# Nanobody mutations against a Streptomyces RidA family protein

The starting design is a 122-residue nanobody (VHH) directed at a RidA family protein from Streptomyces.

Target sequence: MRVGPFLFTSGQGPLDPVTGEMPADFGAQVRQVLANVEAVVAAVGGDRTSITRCTCYLADPSHFPQFNAVYREFFADCTPLPARTTVVARPVREGVLVEMDAVAALG

Starting nanobody: QVQLQESGGGLVQAGGSLRLSCAASGSGFSRGMVGWYRQAPGKEREFVATILASGWTDYADSVKGRFTISRDNAKNTVYLQMNSLKPEDTAVYYCAVAIYSEARGGIPTVYWGQGTQVTVSS

Backbone model:
């Protein structure tokens, strides 16, 4: 959803957008979620540096260290990093361990 | 409408190399998420590699370190360089693209190529 210079993504799960299939491994799910968010932002002309906020939903709090490592690597070249909120929540689709939505600021 | 055509498949001895190409016609390919997938006879299709518009890549564990995906947006083409090929890599290889547009609210349209055969002999 685009409002003025801002894009609001819907929640992005860890599904491969080509096949609809989901990796079982948590790290692979995080990489897929981040890729899906970036792909939506790219469709409107943004990039990873355009992302200003992420809201992150983890099914299990024990996964936070691995989530954080992958997340920080993904945004390693972004300064400043997006504003972030991370909460524990059970996504509605079985097997989903991580979900994310984002706000991007476009030029 | 996007059309994808794979090329570069063939017969190669184990340890050899091949480079697959996925040439696209139509609009939006350069902003799309492109993936390579493969299907061996009697097996389920499996993910091989993906590349985003930004150049970010990811790979299946079975090919990591041996295969490299790249894209040339000026030519509307994505490549899969396959090194150190094994008989287990024998499959039909497909490229596919997920193209996002504002009109679809972040739901991508997916296009598939027709596939190219790769056969690795021992």
């Amino acid at each position: 959803m685009r409002v003025g210079p801002f894009l609001f993504t819907s929640g992005q799960g860890p599904l491969d957008p080509v096949t609809g299939e989901m990796p079982a491994d948590f790290g692979a799910q995080v990489r897929q979620v981040l890729a899906n968010v970036e792909a939506v932002v790219a469709a409107v002309g943004g990039d990873r540096t355009s992302i200003t906020r992420c809201t992150c939903y983890l099914a299990d709090p024990s996964h936070f260290p691995q989530f954080n490592a992958v997340y920080r690597e993904f945004f390693a070249d972004c300064t400043p990093l997006p504003a972030r909120t991370t909460v524990v929540a059970r996504p509605v689709r079985e097997g989903v361990l991580v979900e994310m939505d984002a706000v991007a600021a476009l030029g | 409408q996007v059309q994808l055509q794979e090329s570069g498949g063939g017969l190669v001895q184990a340890g050899g190399s091949l480079r697959l190409s996925c040439a696209a016609s139509g609009s939006g390919f350069s902003r799309g998420m492109v993936g390579w997938y493969r299907q061996a006879p009697g097996k389920e299709r499996e993910f091989v590699a993906t590349i985003l518009a930004s150049g970010w890549t990811d790979y299946a564990d079975s090919v990591k370190g041996r295969f490299t995906i790249s894209r040339d947006n000026a030519k509307n083409t994505v490549y899969l360089q396959m090194n150190s090929l094994k008989p287990e890599d024998t499959a039909v290889y497909y490229c596919a693209v997920a193209i996002y547009s504002e009109a679809r609210g972040g739901i991508p349209t997916v296009y598939w190529g027709q596939g190219t055969q790769v056969t690795v002999s021992s």

All structures and binding outcomes here are computed predictions, not measurements. Numbering runs sequentially along each chain rather than by an antibody scheme, and residues belong to the nanobody unless marked as the target's.

The nanobody straddles a loop and a helix. Y37, A96, A98, V110 and W112 gather around the target's D16–T19 loop, while M33 bridges target P17 and A35. CDR2 lies along the helix at target R31, A35 and E38, and Y100 covers target A39, V40 and A43. Salt bridges join R45 to target E21, D58 to target R31, and E102 to target R2.

Each mutant is built on the baseline, the best design so far, and compared with it.

## 1. D58->N + V110->Q

D58 in CDR2 forms a salt bridge with target R31, and V110 in CDR3 packs against target V18. The calculation favors the pair, which becomes the baseline. N58 hydrogen-bonds to target R31, while Q110 keeps the packing and bonds to the backbone of target P17. K64 also no longer sits near the like-charged target R31. Either mutation could account for the gain.

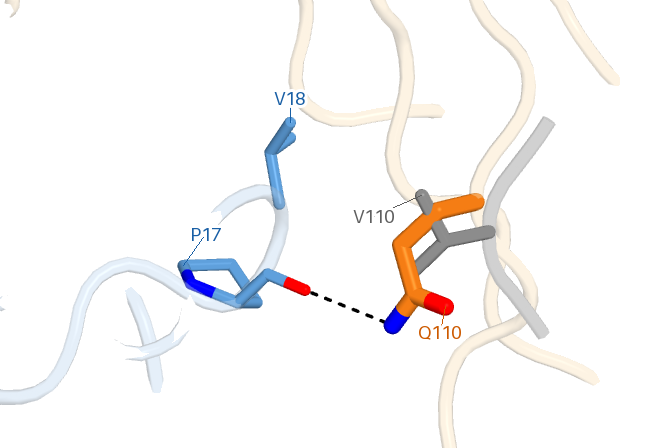
V110->Q beside target P17 and V18, with the old side chain gray, the new one orange and target residues blue. Throughout, dashed lines are the polar contacts of just the one model drawn; only those that persist from model to model count as bonds in the text.

## 2. W56->D

W56 in CDR2 rests against target R31, L34, A35 and F74. Its replacement is strongly disfavored, and no reliable pose emerges. A small charged group probably cannot cover this largely nonpolar patch as an aromatic ring does.

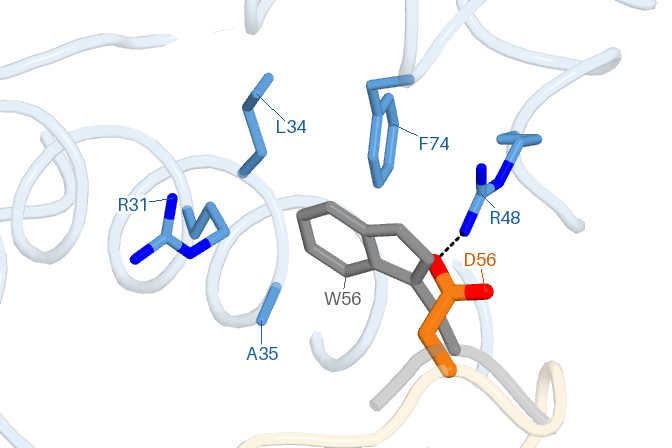
W56->D with target R31, L34, A35, R48 and F74.

## 3. R31->I

The nanobody's own R31, in CDR1, hydrogen-bonds to the backbone of target A42. The calculation disfavors this mutant. I31 only grazes target A43, and the salt bridge from R45 to target E21 disappears. Isoleucine seems to lack the reach and polar tip useful here.

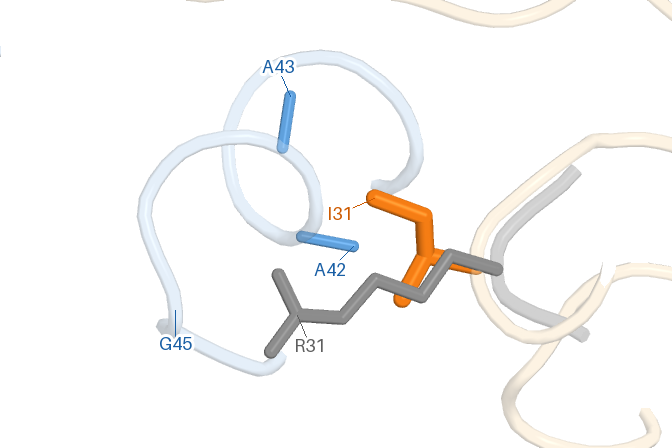
R31->I near target A42, A43 and G45.

## 4. A53->E

A53 in CDR2 has no lasting contact with the target. Glutamate is favored and joins the baseline. It makes no lasting contact either, but W56 gains target V70 and a bond to the target R31 backbone, and M33 reaches target N36. R45 loses its salt bridge and N58 its bond to target R31. The benefit may be indirect, through the way CDR2 settles.

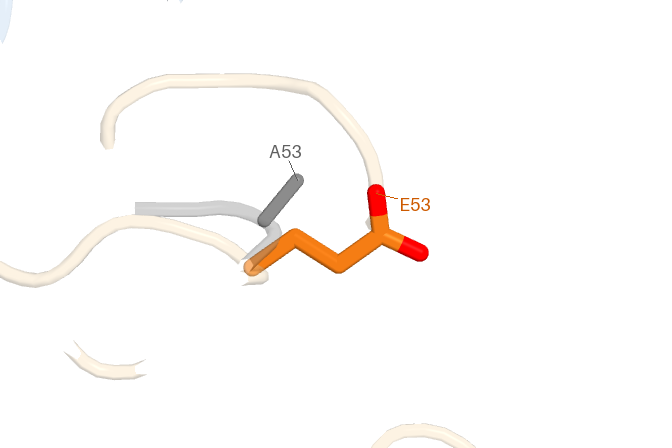
A53->E, with no target residue close enough to draw.

## 5. M33->V

M33 in CDR1 touches target P17, A35 and N36. The calculation is indifferent to the swap, so methionine stays. V33 touches only target P17, and R31 loses its bond to target A42. Methionine's reach to the helix appears dispensable.

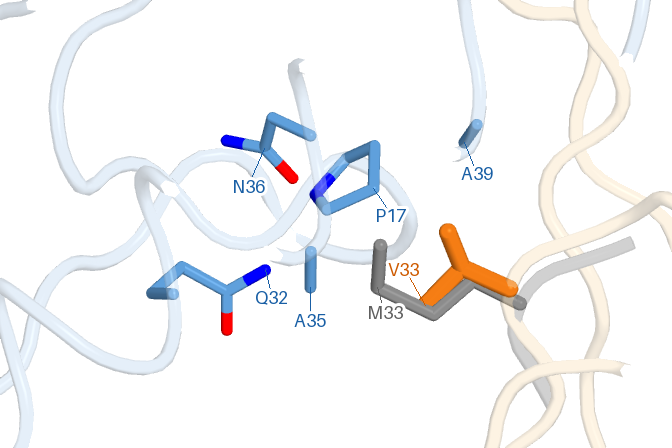
M33->V between target P17 and target Q32, A35, N36 and A39.

## 6. L52->P + A98->V

L52 in CDR2 leans on target A35 and E38, and A98 in CDR3 on target P17 and V18. Together the mutations are heavily disfavored and leave no dependable pose. Proline may distort CDR2, or valine may crowd the target loop.

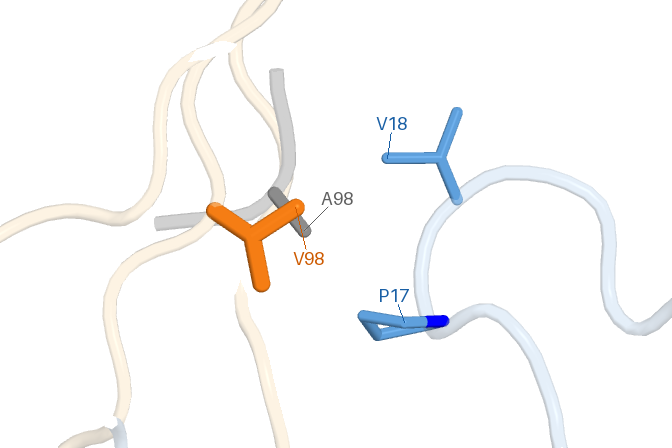
A98->V against target P17 and V18.

## 7. S54->N + N58->M

S54 in CDR2 hydrogen-bonds to target E38 and R48. N58 bonds to the backbone of target A28 and lies against target R31. The calculation strongly disfavors this mutant. N54 keeps the serine's partners, whereas M58 packs against target R31 and Q32 without the backbone bond, and W56 loses its own backbone bond. That casts suspicion on methionine, though neither mutation is tested alone.

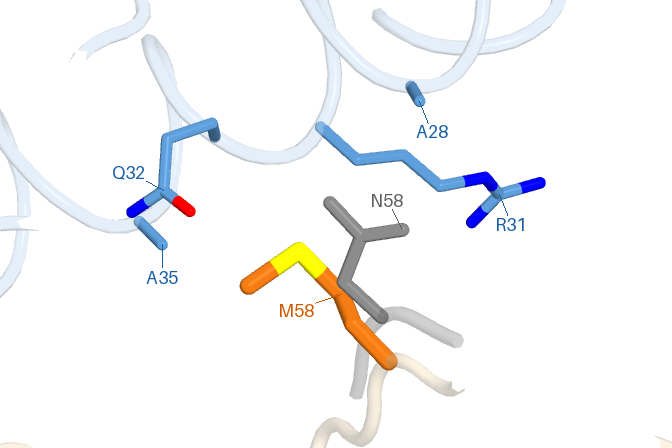
N58->M with target A28, R31, Q32 and A35.

## 8. W56->Y + Q110->V

W56 now covers target R31, L34, A35, V70, E73 and F74 and bonds to the target R31 backbone. Q110 meets target P17 and V18. The pair is neither favored nor disfavored, and the baseline stands. Y56 retains target R31, A35 and F74, and V110 retains target V18. Both lose their backbone bonds, although N58 switches its own from target A28 to target R31. A smaller aromatic seems adequate at 56, at least in this combination.

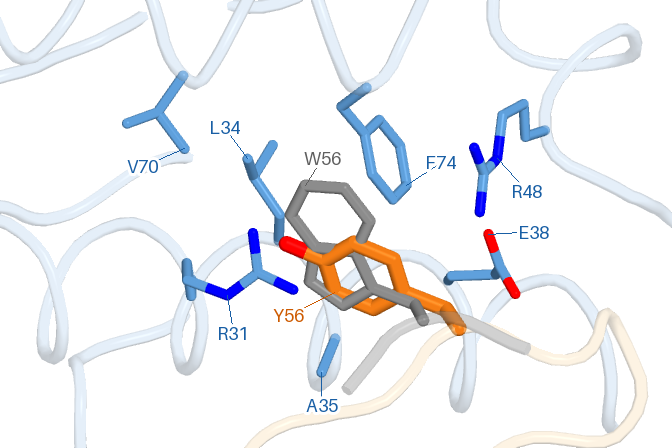
W56->Y with surrounding target residues including R31, L34, A35, V70 and F74.

## 9. Q110->M

Q110 bonds to the target P17 backbone and packs against target V18. Methionine is sharply disfavored. It keeps the packing but not the bond, while A98 loses target V18, P108 loses target P17 and R31 loses target A42. Valine also lacks the bond and was tolerated alongside Y56, so a long nonpolar chain may be unsettling its neighbors.

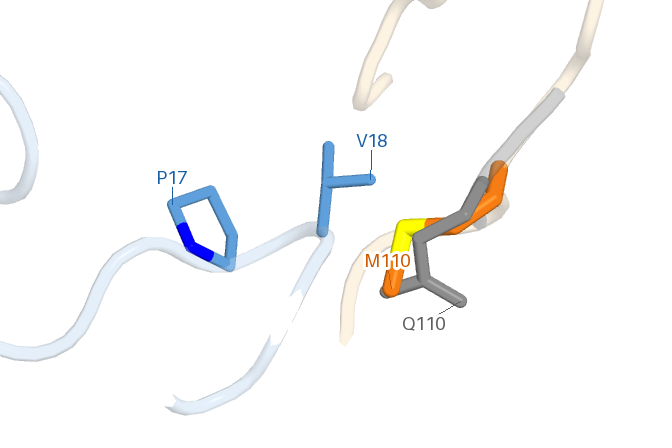
Q110->M beside target P17 and V18.

## 10. L52->I + N58->Q

L52 contacts target A35 and E38, and N58 contacts target R31 and the backbone of target A28. The calculation disfavors the combination. I52 keeps the same partners, but the longer Q58 bonds to the backbone of target Q32 instead of target A28. Position 58 may suit a short side chain, though isoleucine could share the blame.

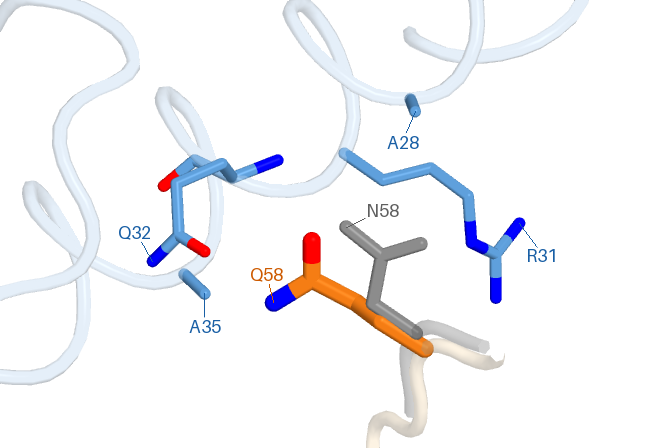
N58->Q with target A28, R31, Q32 and A35.

## 11. M33->V + L52->V

M33 spans target P17, A35 and N36, next to L52 on target A35 and E38. This mutant is favored, and both valines enter the baseline. V33 touches only target P17, and V52 keeps leucine's partners. The backbones of E53 and S54 now bond to target E38, while S54 loses its bond to target R48 and R31 trades its bond to target A42 for packing. Since M33->V alone was neutral, V52 or the pairing probably lets CDR2 sit closer to the helix.

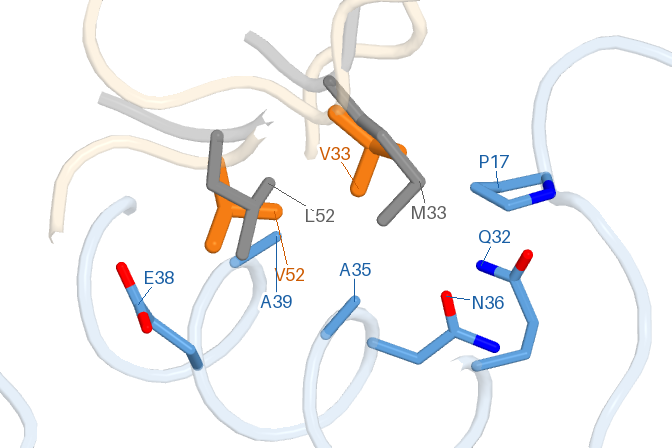
M33->V + L52->V with target P17, Q32, A35, N36, E38 and A39.

## 12. E53->S

E53 bonds to target E38 through its backbone. Serine is strongly disfavored by the calculation. S53 merely brushes target A42, and V52 packing and the S54 backbone bond to target E38 are lost too. As with the earlier gain over alanine, glutamate may help position the loop, but the contacts do not show how.

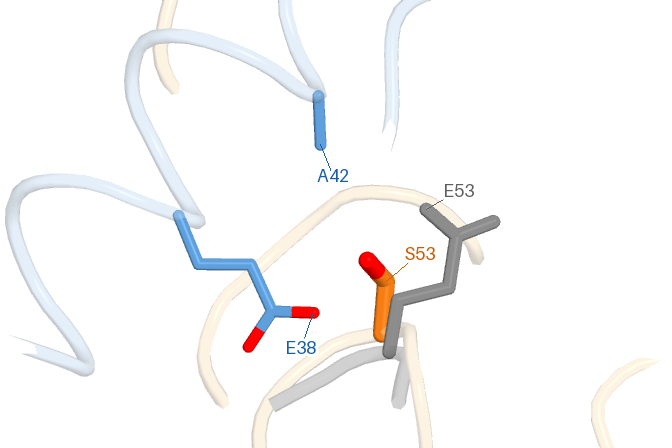
E53->S near target E38 and A42.

## 13. S54->R

S54 bonds to target E38 through both backbone and side chain, and lies against target R48. Arginine is disfavored. R54 forms a salt bridge with target D47, but the hydrogen bonds from positions 53 and 54 to target E38 vanish. The new charge pair apparently does not repay that loss.

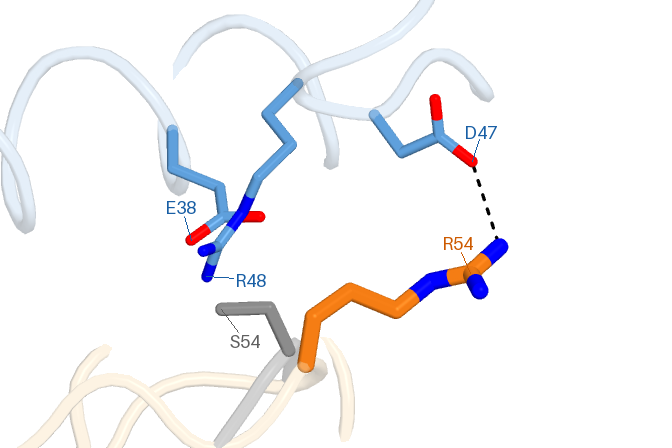
S54->R with target E38, D47 and R48.

## 14. R31->I

In the present baseline, the nanobody's R31 packs against target A42. This time the calculation disfavors isoleucine heavily. I31 makes no persistent contact, and E53 loses its bond to target E38. Arginine may help support the neighboring CDR2 as well as reach the target.

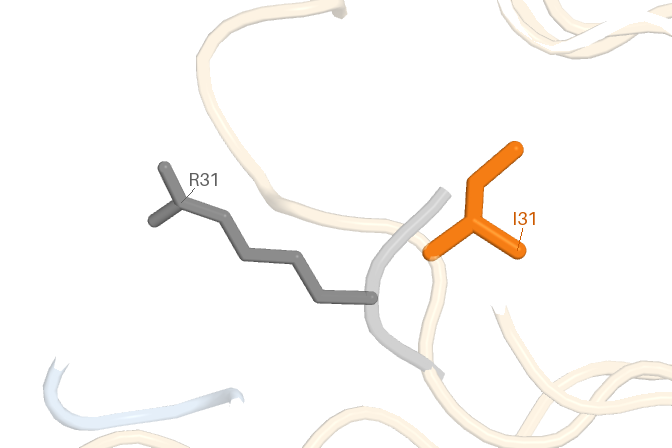
R31->I with the old nanobody overlaid on the new pose and no target residue close enough to draw.

## 15. T57->R + V97->T

T57 in CDR2 bonds through its backbone to target R31, and V97 in CDR3 hardly touches target V18. The pair is strongly disfavored. Both positions keep their contacts, which therefore do not explain the drop. E53 loses its bond to target E38 and N58 its bond to target A28, suggesting a shifted CDR2.

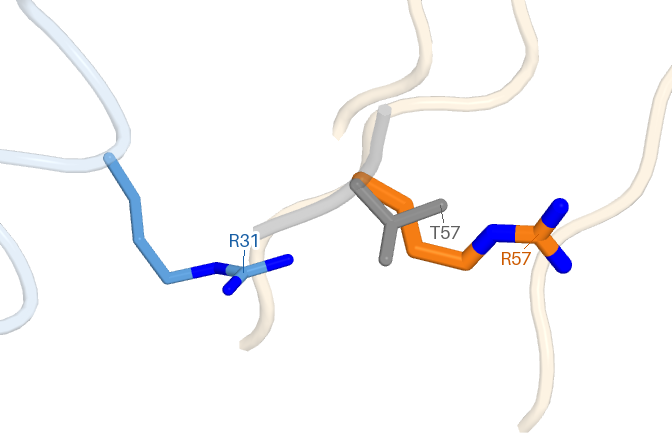
T57->R beside target R31.

## 16. S54->Y + V97->L

S54 sits against target E38 and R48, while V97 only skims target V18. The calculation strongly disfavors this mutant and finds no trustworthy pose. Tyrosine may be too bulky at 54, consistent with the arginine result, though leucine could also disturb the base of CDR3.

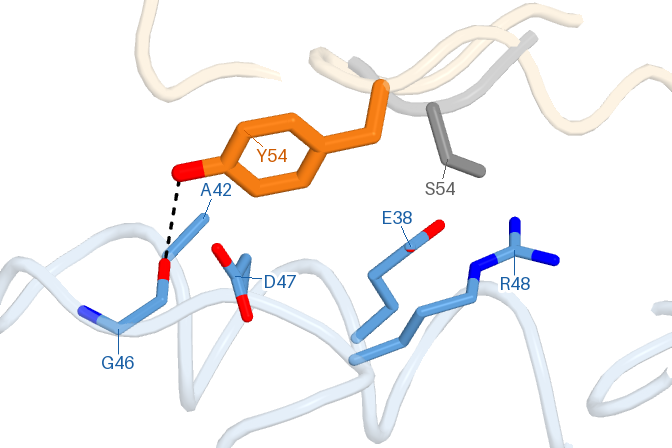
S54->Y with target E38, A42, G46, D47 and R48.

## 17. V33->Y + A98->W

V33 and A98 both pack against target P17, and A98 also meets target V18. The double mutant is heavily disfavored, with no well-defined pose. Large rings probably fill space that the target loop needs.

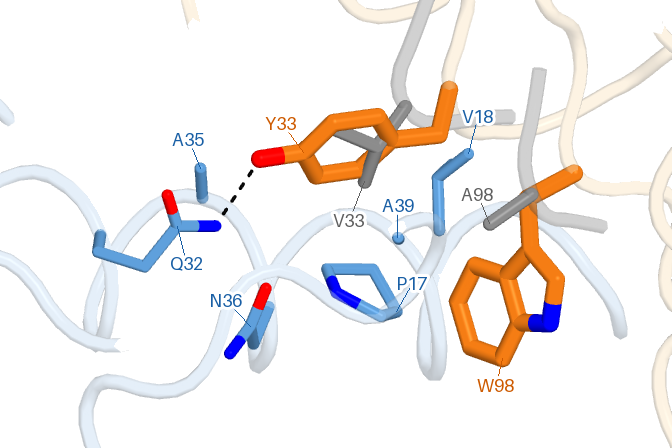
V33->Y + A98->W with target P17, V18, Q32, A35, N36 and A39.

## What this target wants

The best design is mutant 11, carrying M33->V + L52->V + A53->E + D58->N + V110->Q. It is strongly favored over the start, and its interface is predicted with confidence.

Final nanobody: QVQLQESGGGLVQAGGSLRLSCAASGSGFSRGVVGWYRQAPGKEREFVATIVESGWTNYADSVKGRFTISRDNAKNTVYLQMNSLKPEDTAVYYCAVAIYSEARGGIPTQYWGQGTQVTVSS

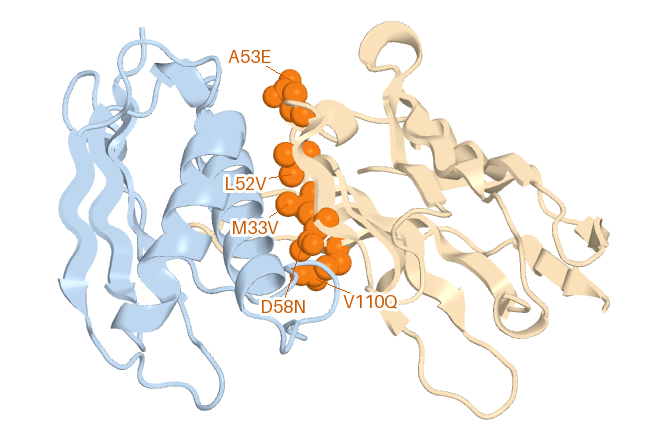
The final complex, with the target pale blue, the nanobody pale orange and side chains that differ from the start as orange spheres.

Along the helix, the predictions favor an aromatic at 56 over target L34, A35 and F74, and a short polar residue at 58 near target A28 and R31. At target E38 they favor a close-fitting CDR2, with valine at 52 (paired with V33), glutamate at 53 and a small hydrogen-bonding serine at 54. Arginine is preferred to isoleucine at nanobody position 31.

Around target P17 and V18, they favor keeping A98 small, with valine or methionine at 33 and glutamine at 110, where valine is tolerated alongside Y56. Y37 and W112 also hold this loop, Y100 covers target A39 and V40, and E102 pairs with target R2, though none of these is mutated.

The predictions argue against aspartate at 56, serine at 53, arginine at 54 and methionine at 110. On the weaker evidence of double mutants, they also discourage proline at 52, longer chains at 58, rings at 33, 54 or 98, and changes at 57 or 97.